# Tuning an antibody Fv against a winged helix-turn-helix protein

The target is a winged helix-turn-helix DNA-binding protein, or one domain of it, from Enterocloster lavalensis.

Target sequence: MFRRTAIGTNGISETKNETDDTKETIALSLIRENPAITQKEIKEKMGISLVTVKRLMANLQKSGRIQRKGSSRSGTWQVEEPKD

Starting design: VH: EVQLVESGPALVKPTQTLTLTCSFSGFSLSDNDVAASWIRQPPGKALEWLALIVETEDLYYITYSSSLKTRLTISKDTSKSQVVLTMTNMDPVDTATYYCARNGPWTRGTAFVIELWGRGTLVTVSS VL: QPVLTQPPSASGTPGQRVTISCSGSSSILRRTRVSWYQQVPGTAPKLLIYGNNKRPSGVPDRFSGSKSATSASLAISGLQSEDEADYYCAASGYSSTNLNVFGGGTKLTVL

Every structure and binding effect here is computed, not measured. Numbering runs sequentially along each chain.

At the start, heavy CDR-H2 sits against two target helices. Heavy Leu59 nestles among target Lys23, Ile26, Met46 and Ile48, and heavy Asp58 forms a salt bridge with Lys23. CDR-H3 reaches the target's Asp21 to Ile26 stretch and its N-terminal loop. Light Arg31 lies by target Arg32 and Glu81, while light Ser96 meets target Ser29 and Glu33. This design is the first lead.

## Step 1: heavy Gly104 to Ser; light Arg30 to Tyr

Heavy Gly104 in CDR-H3 has no lasting contact, and light Arg30 in CDR-L1 grazes the target's tail, Glu81 to Asp84. Swapped into the current lead, the pair leaves predicted binding about the same. Ser104 brushes target Ile12 and Glu14 and Tyr30 rests on Pro82, but heavy Arg108 loses its salt bridge to target Glu24. Gains and losses may cancel, and the lead stays.

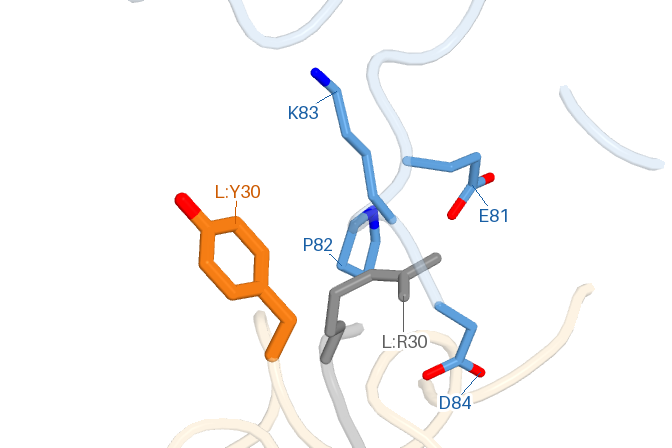
Light Arg30 to Tyr near target Glu81 to Asp84, with the old side chain gray, the new one orange and target residues blue. Throughout, dashed lines are the polar contacts of just the one model drawn; some don't hold up in repeat predictions, and the text doesn't count them.

## Step 2: heavy Asp31 to Thr, Tyr60 to His

Heavy Asp31 in CDR-H1 is free of the target, while Tyr60 in CDR-H2 makes a backbone hydrogen bond with target Met46. The variant is predicted to bind more strongly and becomes the lead. His60 keeps that bond and also fits against target Gly47, and Thr31 grazes target Arg4. The smaller ring may suit this turn, though neither swap is tested alone.

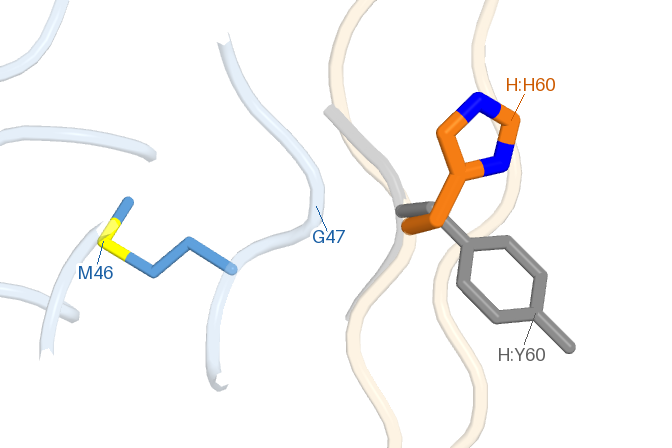
Heavy Tyr60 to His beside target Met46 and Gly47.

## Step 3: heavy Asn32 to Val, Asp33 to Ser, Tyr61 to Ser, Arg102 to Leu

Heavy Asn32 skims target Arg4 and Asp33 lies against it. Tyr61 covers target Ile26, and Arg102 brushes Thr9. Should the binder carry these swaps, its affinity is expected to fall sharply, so they are dropped. No reliable complex emerges to inspect. Uncovering hydrophobic Ile26 is a plausible cost, but any of the swaps could contribute.

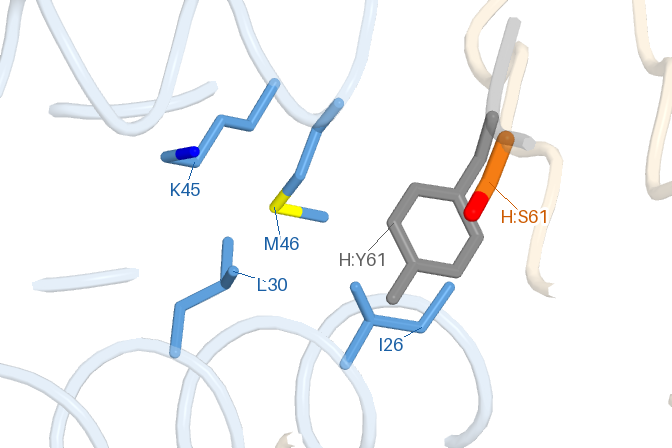
Heavy Tyr61 to Ser with target Ile26, Leu30, Lys45 and Met46.

## Step 4: heavy Asp58 to Thr, Thr107 to Lys, Glu115 to Gln; light Thr97 to Tyr

Heavy Asp58 pairs with target Lys23, Thr107 rests on target Glu14 and Glu18, and Glu115 bonds through its backbone to Asn10. Light Thr97 hydrogen-bonds to target Glu33. According to the prediction, the variant binds worse than the current lead, which stands.

The binder docks differently. Thr58 moves to target Glu44 and Lys45, Lys107 to Lys23 and Gly47, and Gln115 lies along Thr9, Asn10 and Ile12. Tyr97 only grazes target Arg32. Losing the polar anchors at Lys23 and Glu33 may unseat the original arrangement.

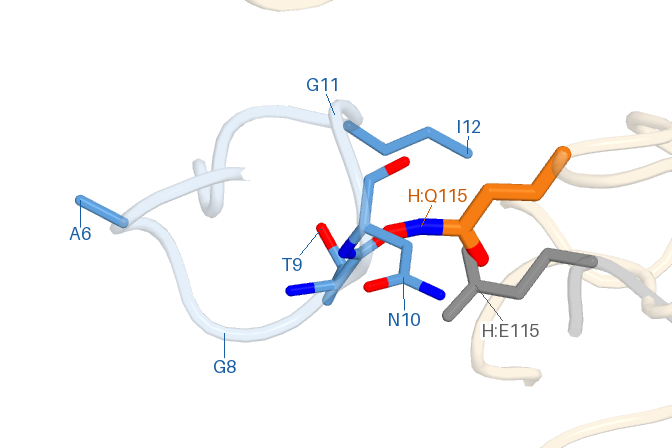
Heavy Glu115 to Gln by target Ala6 and Gly8 to Ile12.

## Step 5: heavy Asp33 to Asn, Glu57 to Asp, Arg108 to Ser; light Arg31 to Lys

Heavy Asp33 touches target Arg4, Glu57 touches nothing consistently, and Arg108 now sits near target Arg65. Light Arg31 pairs with target Glu81 but crowds Arg32. Together the swaps boost predicted binding and make a new lead.

Asn33 and Asp57 stay clear of the target, Ser108 skims target Asp21, and Lys31 makes a backbone hydrogen bond to Arg32. Light Ser95 and Ser96 gain bonds to target Glu33 and Ser29, respectively. Less repulsion between positive charges is a likely contributor.

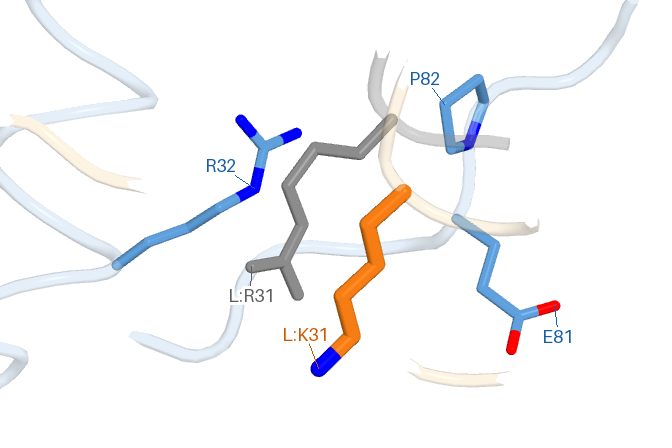
Light Arg31 to Lys near target Arg32, Glu81 and Pro82.

## Step 6: heavy Asp57 to Glu, His60 to Asp, Asn103 to Tyr; light Ser57 to Gly

Heavy His60 holds target Met46 and Gly47, while Asp57 and Asn103 are unengaged. Light Ser57 in CDR-L2 meets target Ala6. The variant is predicted to bind less strongly and is set aside.

Glu57 reaches target Ile48, Ser49 and Thr52, but Asp60 lets go. Tyr103 finds no partner, and light Gly57 brushes target Gly11. Heavy Asp58 and Leu59 both leave target Lys23, and Leu59 leaves Ile26, so a displaced CDR-H2 probably outweighs the new bonds.

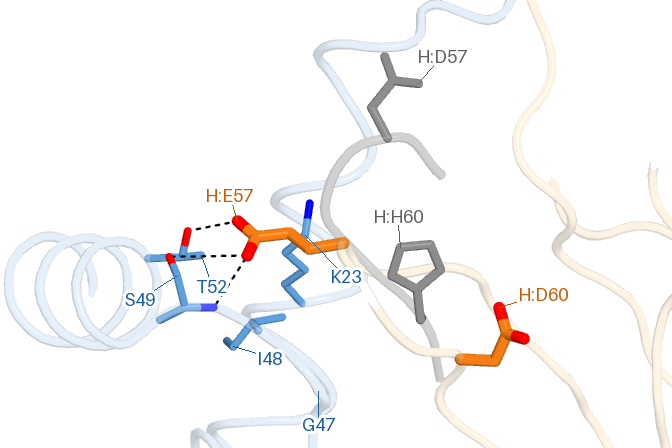
Heavy Asp57 to Glu and His60 to Asp with target Lys23, Gly47, Ile48, Ser49 and Thr52, the old binder overlaid on the new pose.

## Step 7: heavy Leu59 to Thr, Asn103 to Leu

Heavy Leu59 fills the patch formed by target Lys23, Ile26, Met46 and Ile48, and Asn103 has no partner. With these swaps, modelled affinity drops steeply and the lead is kept. Thr59 reaches only Ile48, heavy His60 slips off target Gly47, and Leu103 contacts nothing. Threonine is probably too short and polar for this greasy patch.

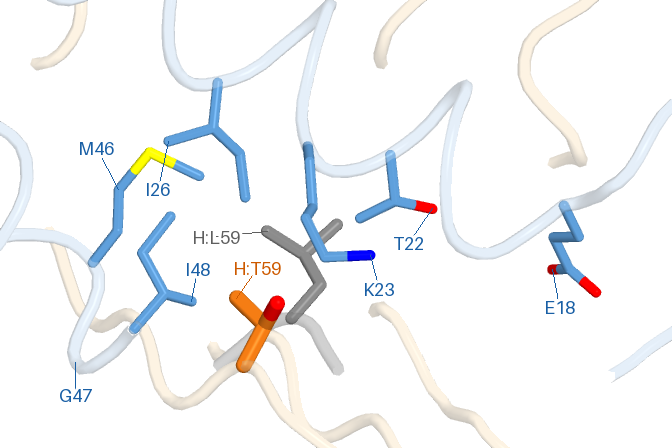
Heavy Leu59 to Thr with target Lys23, Ile26, Met46, Ile48 and nearby residues.

## Step 8: heavy Glu115 to Gly; light Lys31 to Phe, Leu99 to Phe

Heavy Glu115 now only grazes target Ile7. Light Lys31 has its backbone bond to target Arg32, and Leu99 in CDR-L3 makes no regular contact. The prediction has this variant binding better than the current lead, and it takes over.

Phe31 spreads across target Arg32, Val79, Glu80 and Glu81, Phe99 lies on Ile26 and Ser29, and Gly115 brushes Asn10. Light Tyr94 also settles against target Arg32. The rings plausibly bury more surface without adding charge, though the credit cannot be divided.

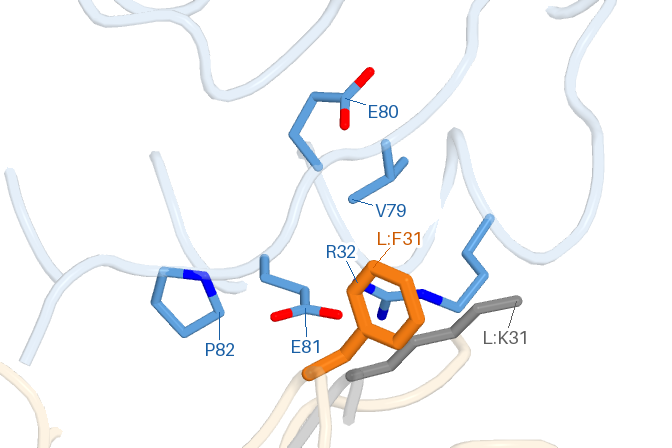
Light Lys31 to Phe with target Arg32 and Val79 to Pro82.

## Step 9: heavy Asp57 to Arg; light Ser57 to Gly

Heavy Asp57 is off the target, and light Ser57 shares a backbone hydrogen bond with target Gly11. The pair makes little difference to predicted binding, and the lead is unchanged. Arg57 is equally unengaged, and Gly57 gives up the bond and skims target Arg3. Both positions appear peripheral.

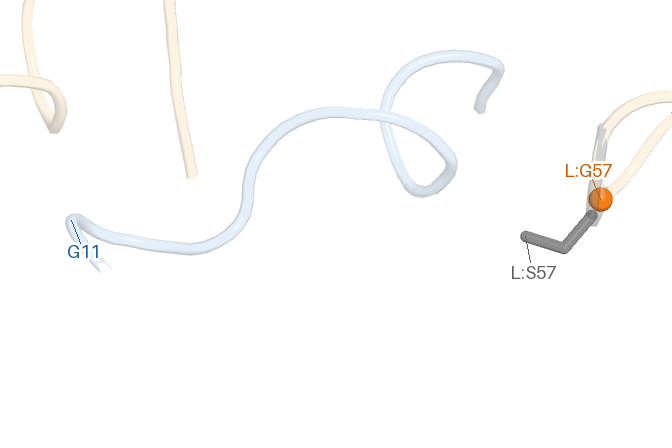
Light Ser57 to Gly beside target Gly11.

## Step 10: heavy Asn32 to Ser; light Phe31 to Lys, Tyr94 to Asn

Heavy Asn32 makes no contact here. Light Phe31 and Tyr94 both press on target Arg32, with Phe31 extending to Val79 through Glu81. The variant is expected to bind more weakly and is not kept. Ser32 stays free, Lys31 touches Arg32 and Glu81 but brings like charges together, and Asn94 scarcely reaches Arg32. That arginine seems to prefer aromatic neighbors.

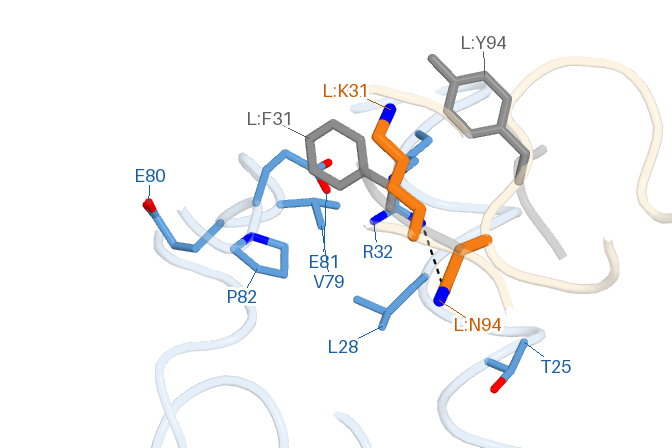
Light Phe31 to Lys and Tyr94 to Asn around target Arg32 and Val79 to Pro82.

## Step 11: heavy Asn32 to Ser, Gly109 to Ser

Heavy Asn32 is unengaged, and the Gly109 backbone in CDR-H3 bonds to target Asp21. Should the binder carry both serines, its predicted affinity holds roughly steady, so the lead remains. Neither serine contacts the target, suggesting the Asp21 bond is dispensable. This also points to the light swaps as the cost in step 10.

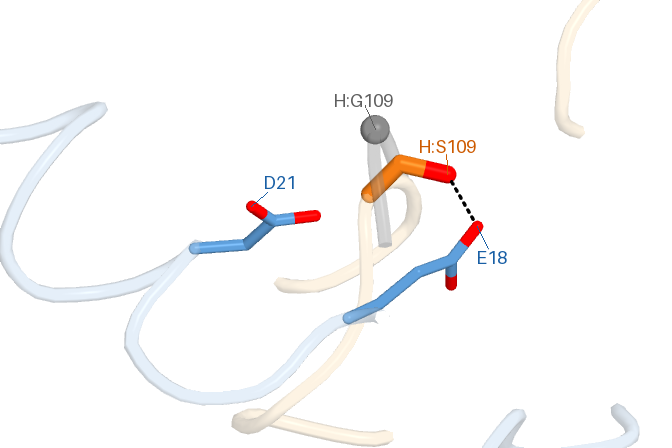
Heavy Gly109 to Ser near target Glu18 and Asp21.

## Step 12: heavy Leu59 to Ile; light Gly93 to Gln

Heavy Leu59 occupies its patch around target Ile26 and Met46, and light Gly93 skims target Thr25 and Ser29. By the prediction, the variant binds worse than the current lead and is discarded.

Ile59 touches only target Thr22 and Lys23, and Gln93 touches nothing. Light Phe99 leaves target Ile26, and heavy Phe112 leaves Thr22. Like threonine, isoleucine branches next to the backbone, so shape may matter as much as hydrophobicity. The bulk of Gln93 could also contribute.

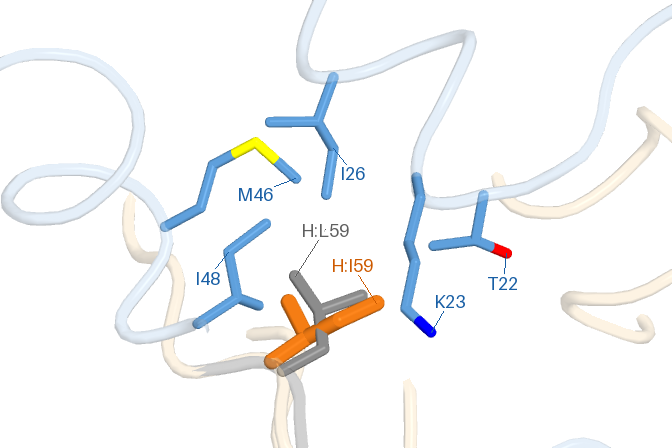
Heavy Leu59 to Ile with target Thr22, Lys23, Ile26, Met46 and Ile48.

## Step 13: heavy Asp57 to Glu; light Tyr94 to Gly, Ser96 to Pro

Heavy Asp57 has no partner. Light Tyr94 leans on target Arg32, while Ser96 bonds backbone to backbone with target Ser29 and touches Leu30. These swaps impair predicted binding, and the lead stands.

Glu57 stays free, Gly94 makes a backbone bond to Arg32, and Pro96 lies against Ser29, Leu30 and Glu33. Light Ser95 and Thr97 both lose their hydrogen bonds to target Glu33. Proline's rigidity and the missing ring may both unsettle CDR-L3.

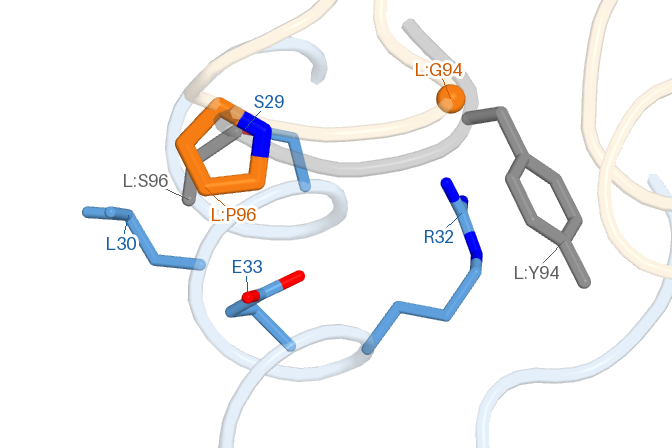
Light Ser96 to Pro and Tyr94 to Gly with target Ser29, Leu30, Arg32 and Glu33.

## Step 14: heavy Asn32 to Ser, Gly104 to Thr, Trp106 to Phe, Gly109 to Ser

Heavy Asn32 is free, Gly104 grazes target Asn10 and Ile12, Trp106 covers target Glu18 and Thr22, and Gly109 bonds to Asp21. The variant is predicted to bind about as strongly, leaving the lead in place. Phe106 keeps Glu18, and the other new residues make no contact. Heavy Pro105 gains a backbone bond to target Thr22, perhaps compensating for the smaller ring.

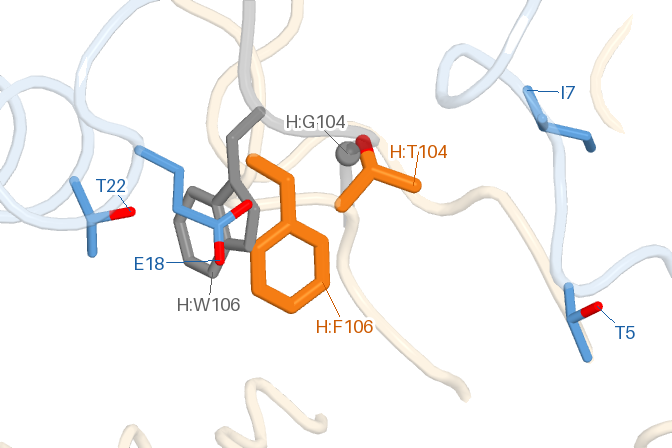
Heavy Trp106 to Phe and Gly104 to Thr with target Thr5, Ile7, Glu18 and Thr22.

## Step 15: heavy Asp57 to Glu; light Ser96 to Tyr, Phe99 to Leu

Heavy Asp57 is unengaged, light Ser96 meets target Ser29 and Leu30, and Phe99 covers target Ile26 and Ser29. With these swaps, expected affinity falls a long way, and none is kept. Glu57 and Leu99 touch nothing, while Tyr96 lies on target Leu30 and Glu33 without the Ser29 bond. Earlier leads carried Leu99, so bulk at light 96 probably adds to the loss of the phenyl ring.

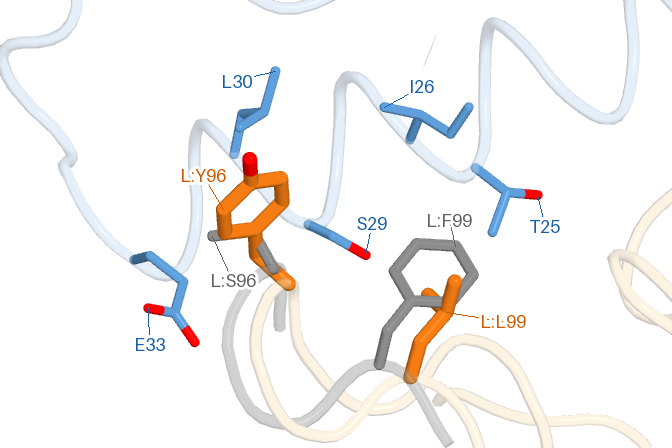
Light Ser96 to Tyr and Phe99 to Leu with target Thr25, Ile26, Ser29, Leu30 and Glu33.

## Step 16: light Tyr50 to Asn, Ser95 to Gly

Light Tyr50, a framework residue, rests on target Ile12, and Ser95 hydrogen-bonds to target Glu33. The prediction puts the variant roughly level with the current lead, which is retained. Both contacts vanish, as does the backbone bond from light Ser96 to target Ser29. None seems essential, perhaps because light Thr97 still holds Glu33.

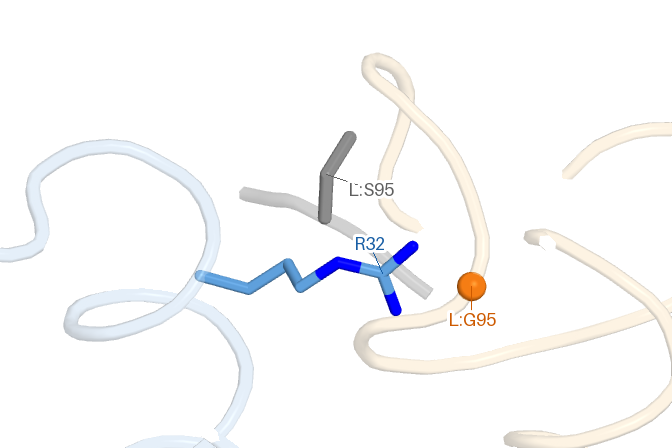
Light Ser95 to Gly near target Arg32, the old binder overlaid on the new pose.

## Step 17: heavy Asp57 to Ser; light Arg33 to Glu, Ser96 to Thr

Heavy Asp57 has no contact, light Arg33 brushes target Asp84, and Ser96 sits at target Ser29 and Leu30. The swaps weaken predicted binding and are dropped.

Heavy Ser57 and light Glu33 are unengaged. Thr96 touches Ser29 and Leu30 and bonds to target Glu33, while light Ser95 loses its own bond. Step 16 tolerates similar losses, so the contacts do not explain this result well. A new negative charge near the target's acidic tail is one possibility.

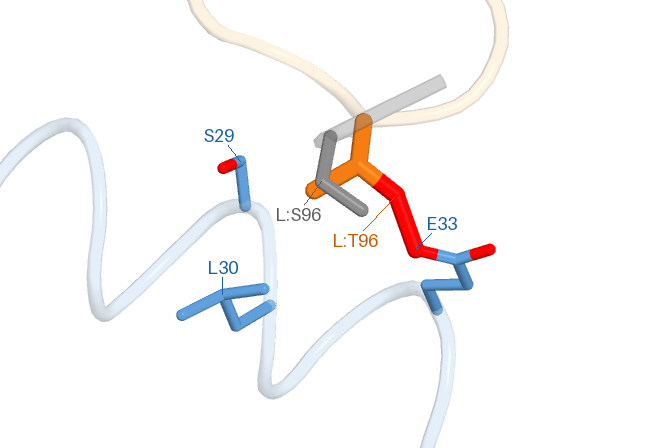
Light Ser96 to Thr with target Ser29, Leu30 and Glu33.

## The final design

The best design is the lead from step 8. It carries heavy Asp31 to Thr, Asp33 to Asn, Glu57 to Asp, Tyr60 to His, Arg108 to Ser and Glu115 to Gly, plus light Arg31 to Phe and Leu99 to Phe. It is predicted to bind far better than the start, with moderate confidence in the modelled interface.

Final sequence: VH: EVQLVESGPALVKPTQTLTLTCSFSGFSLSTNNVAASWIRQPPGKALEWLALIVETDDLHYITYSSSLKTRLTISKDTSKSQVVLTMTNMDPVDTATYYCARNGPWTSGTAFVIGLWGRGTLVTVSS VL: QPVLTQPPSASGTPGQRVTISCSGSSSILRFTRVSWYQQVPGTAPKLLIYGNNKRPSGVPDRFSGSKSATSASLAISGLQSEDEADYYCAASGYSSTNFNVFGGGTKLTVL

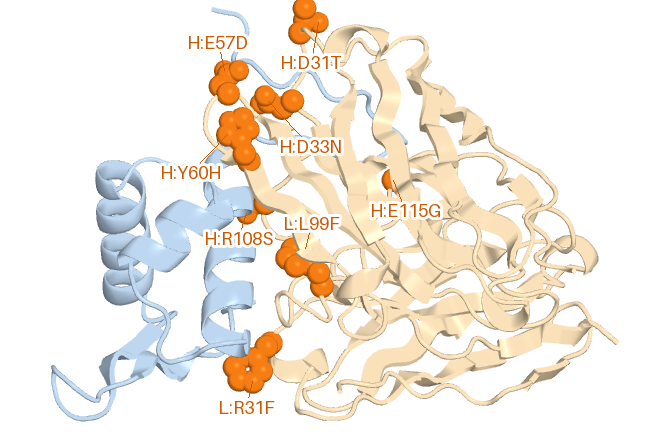
The final complex, with the target pale blue, the binder pale orange and side chains that differ from the start as orange spheres.

## What this target wants

The predictions favor hydrophobic cover around target Ile26: leucine at heavy 59, with rings at heavy 61, heavy 112 and light 99. Beside it, they favor aspartate at heavy 58 for target Lys23 and histidine at heavy 60 along target Met46 and Gly47. Around target Arg32 they favor aromatics at light 31 and 94, and along target Ser29 to Glu33, a small serine at light 96 and a hydrogen-bonding threonine at light 97.

They disfavor threonine or isoleucine at heavy 59, larger or rigid residues at light 96, and positive charges beside target Arg32 or Arg65. Heavy 32, 57, 104 and 109 and light 50, 57 and 95 look tolerant. Because the swaps come in groups, each of these preferences remains an inference.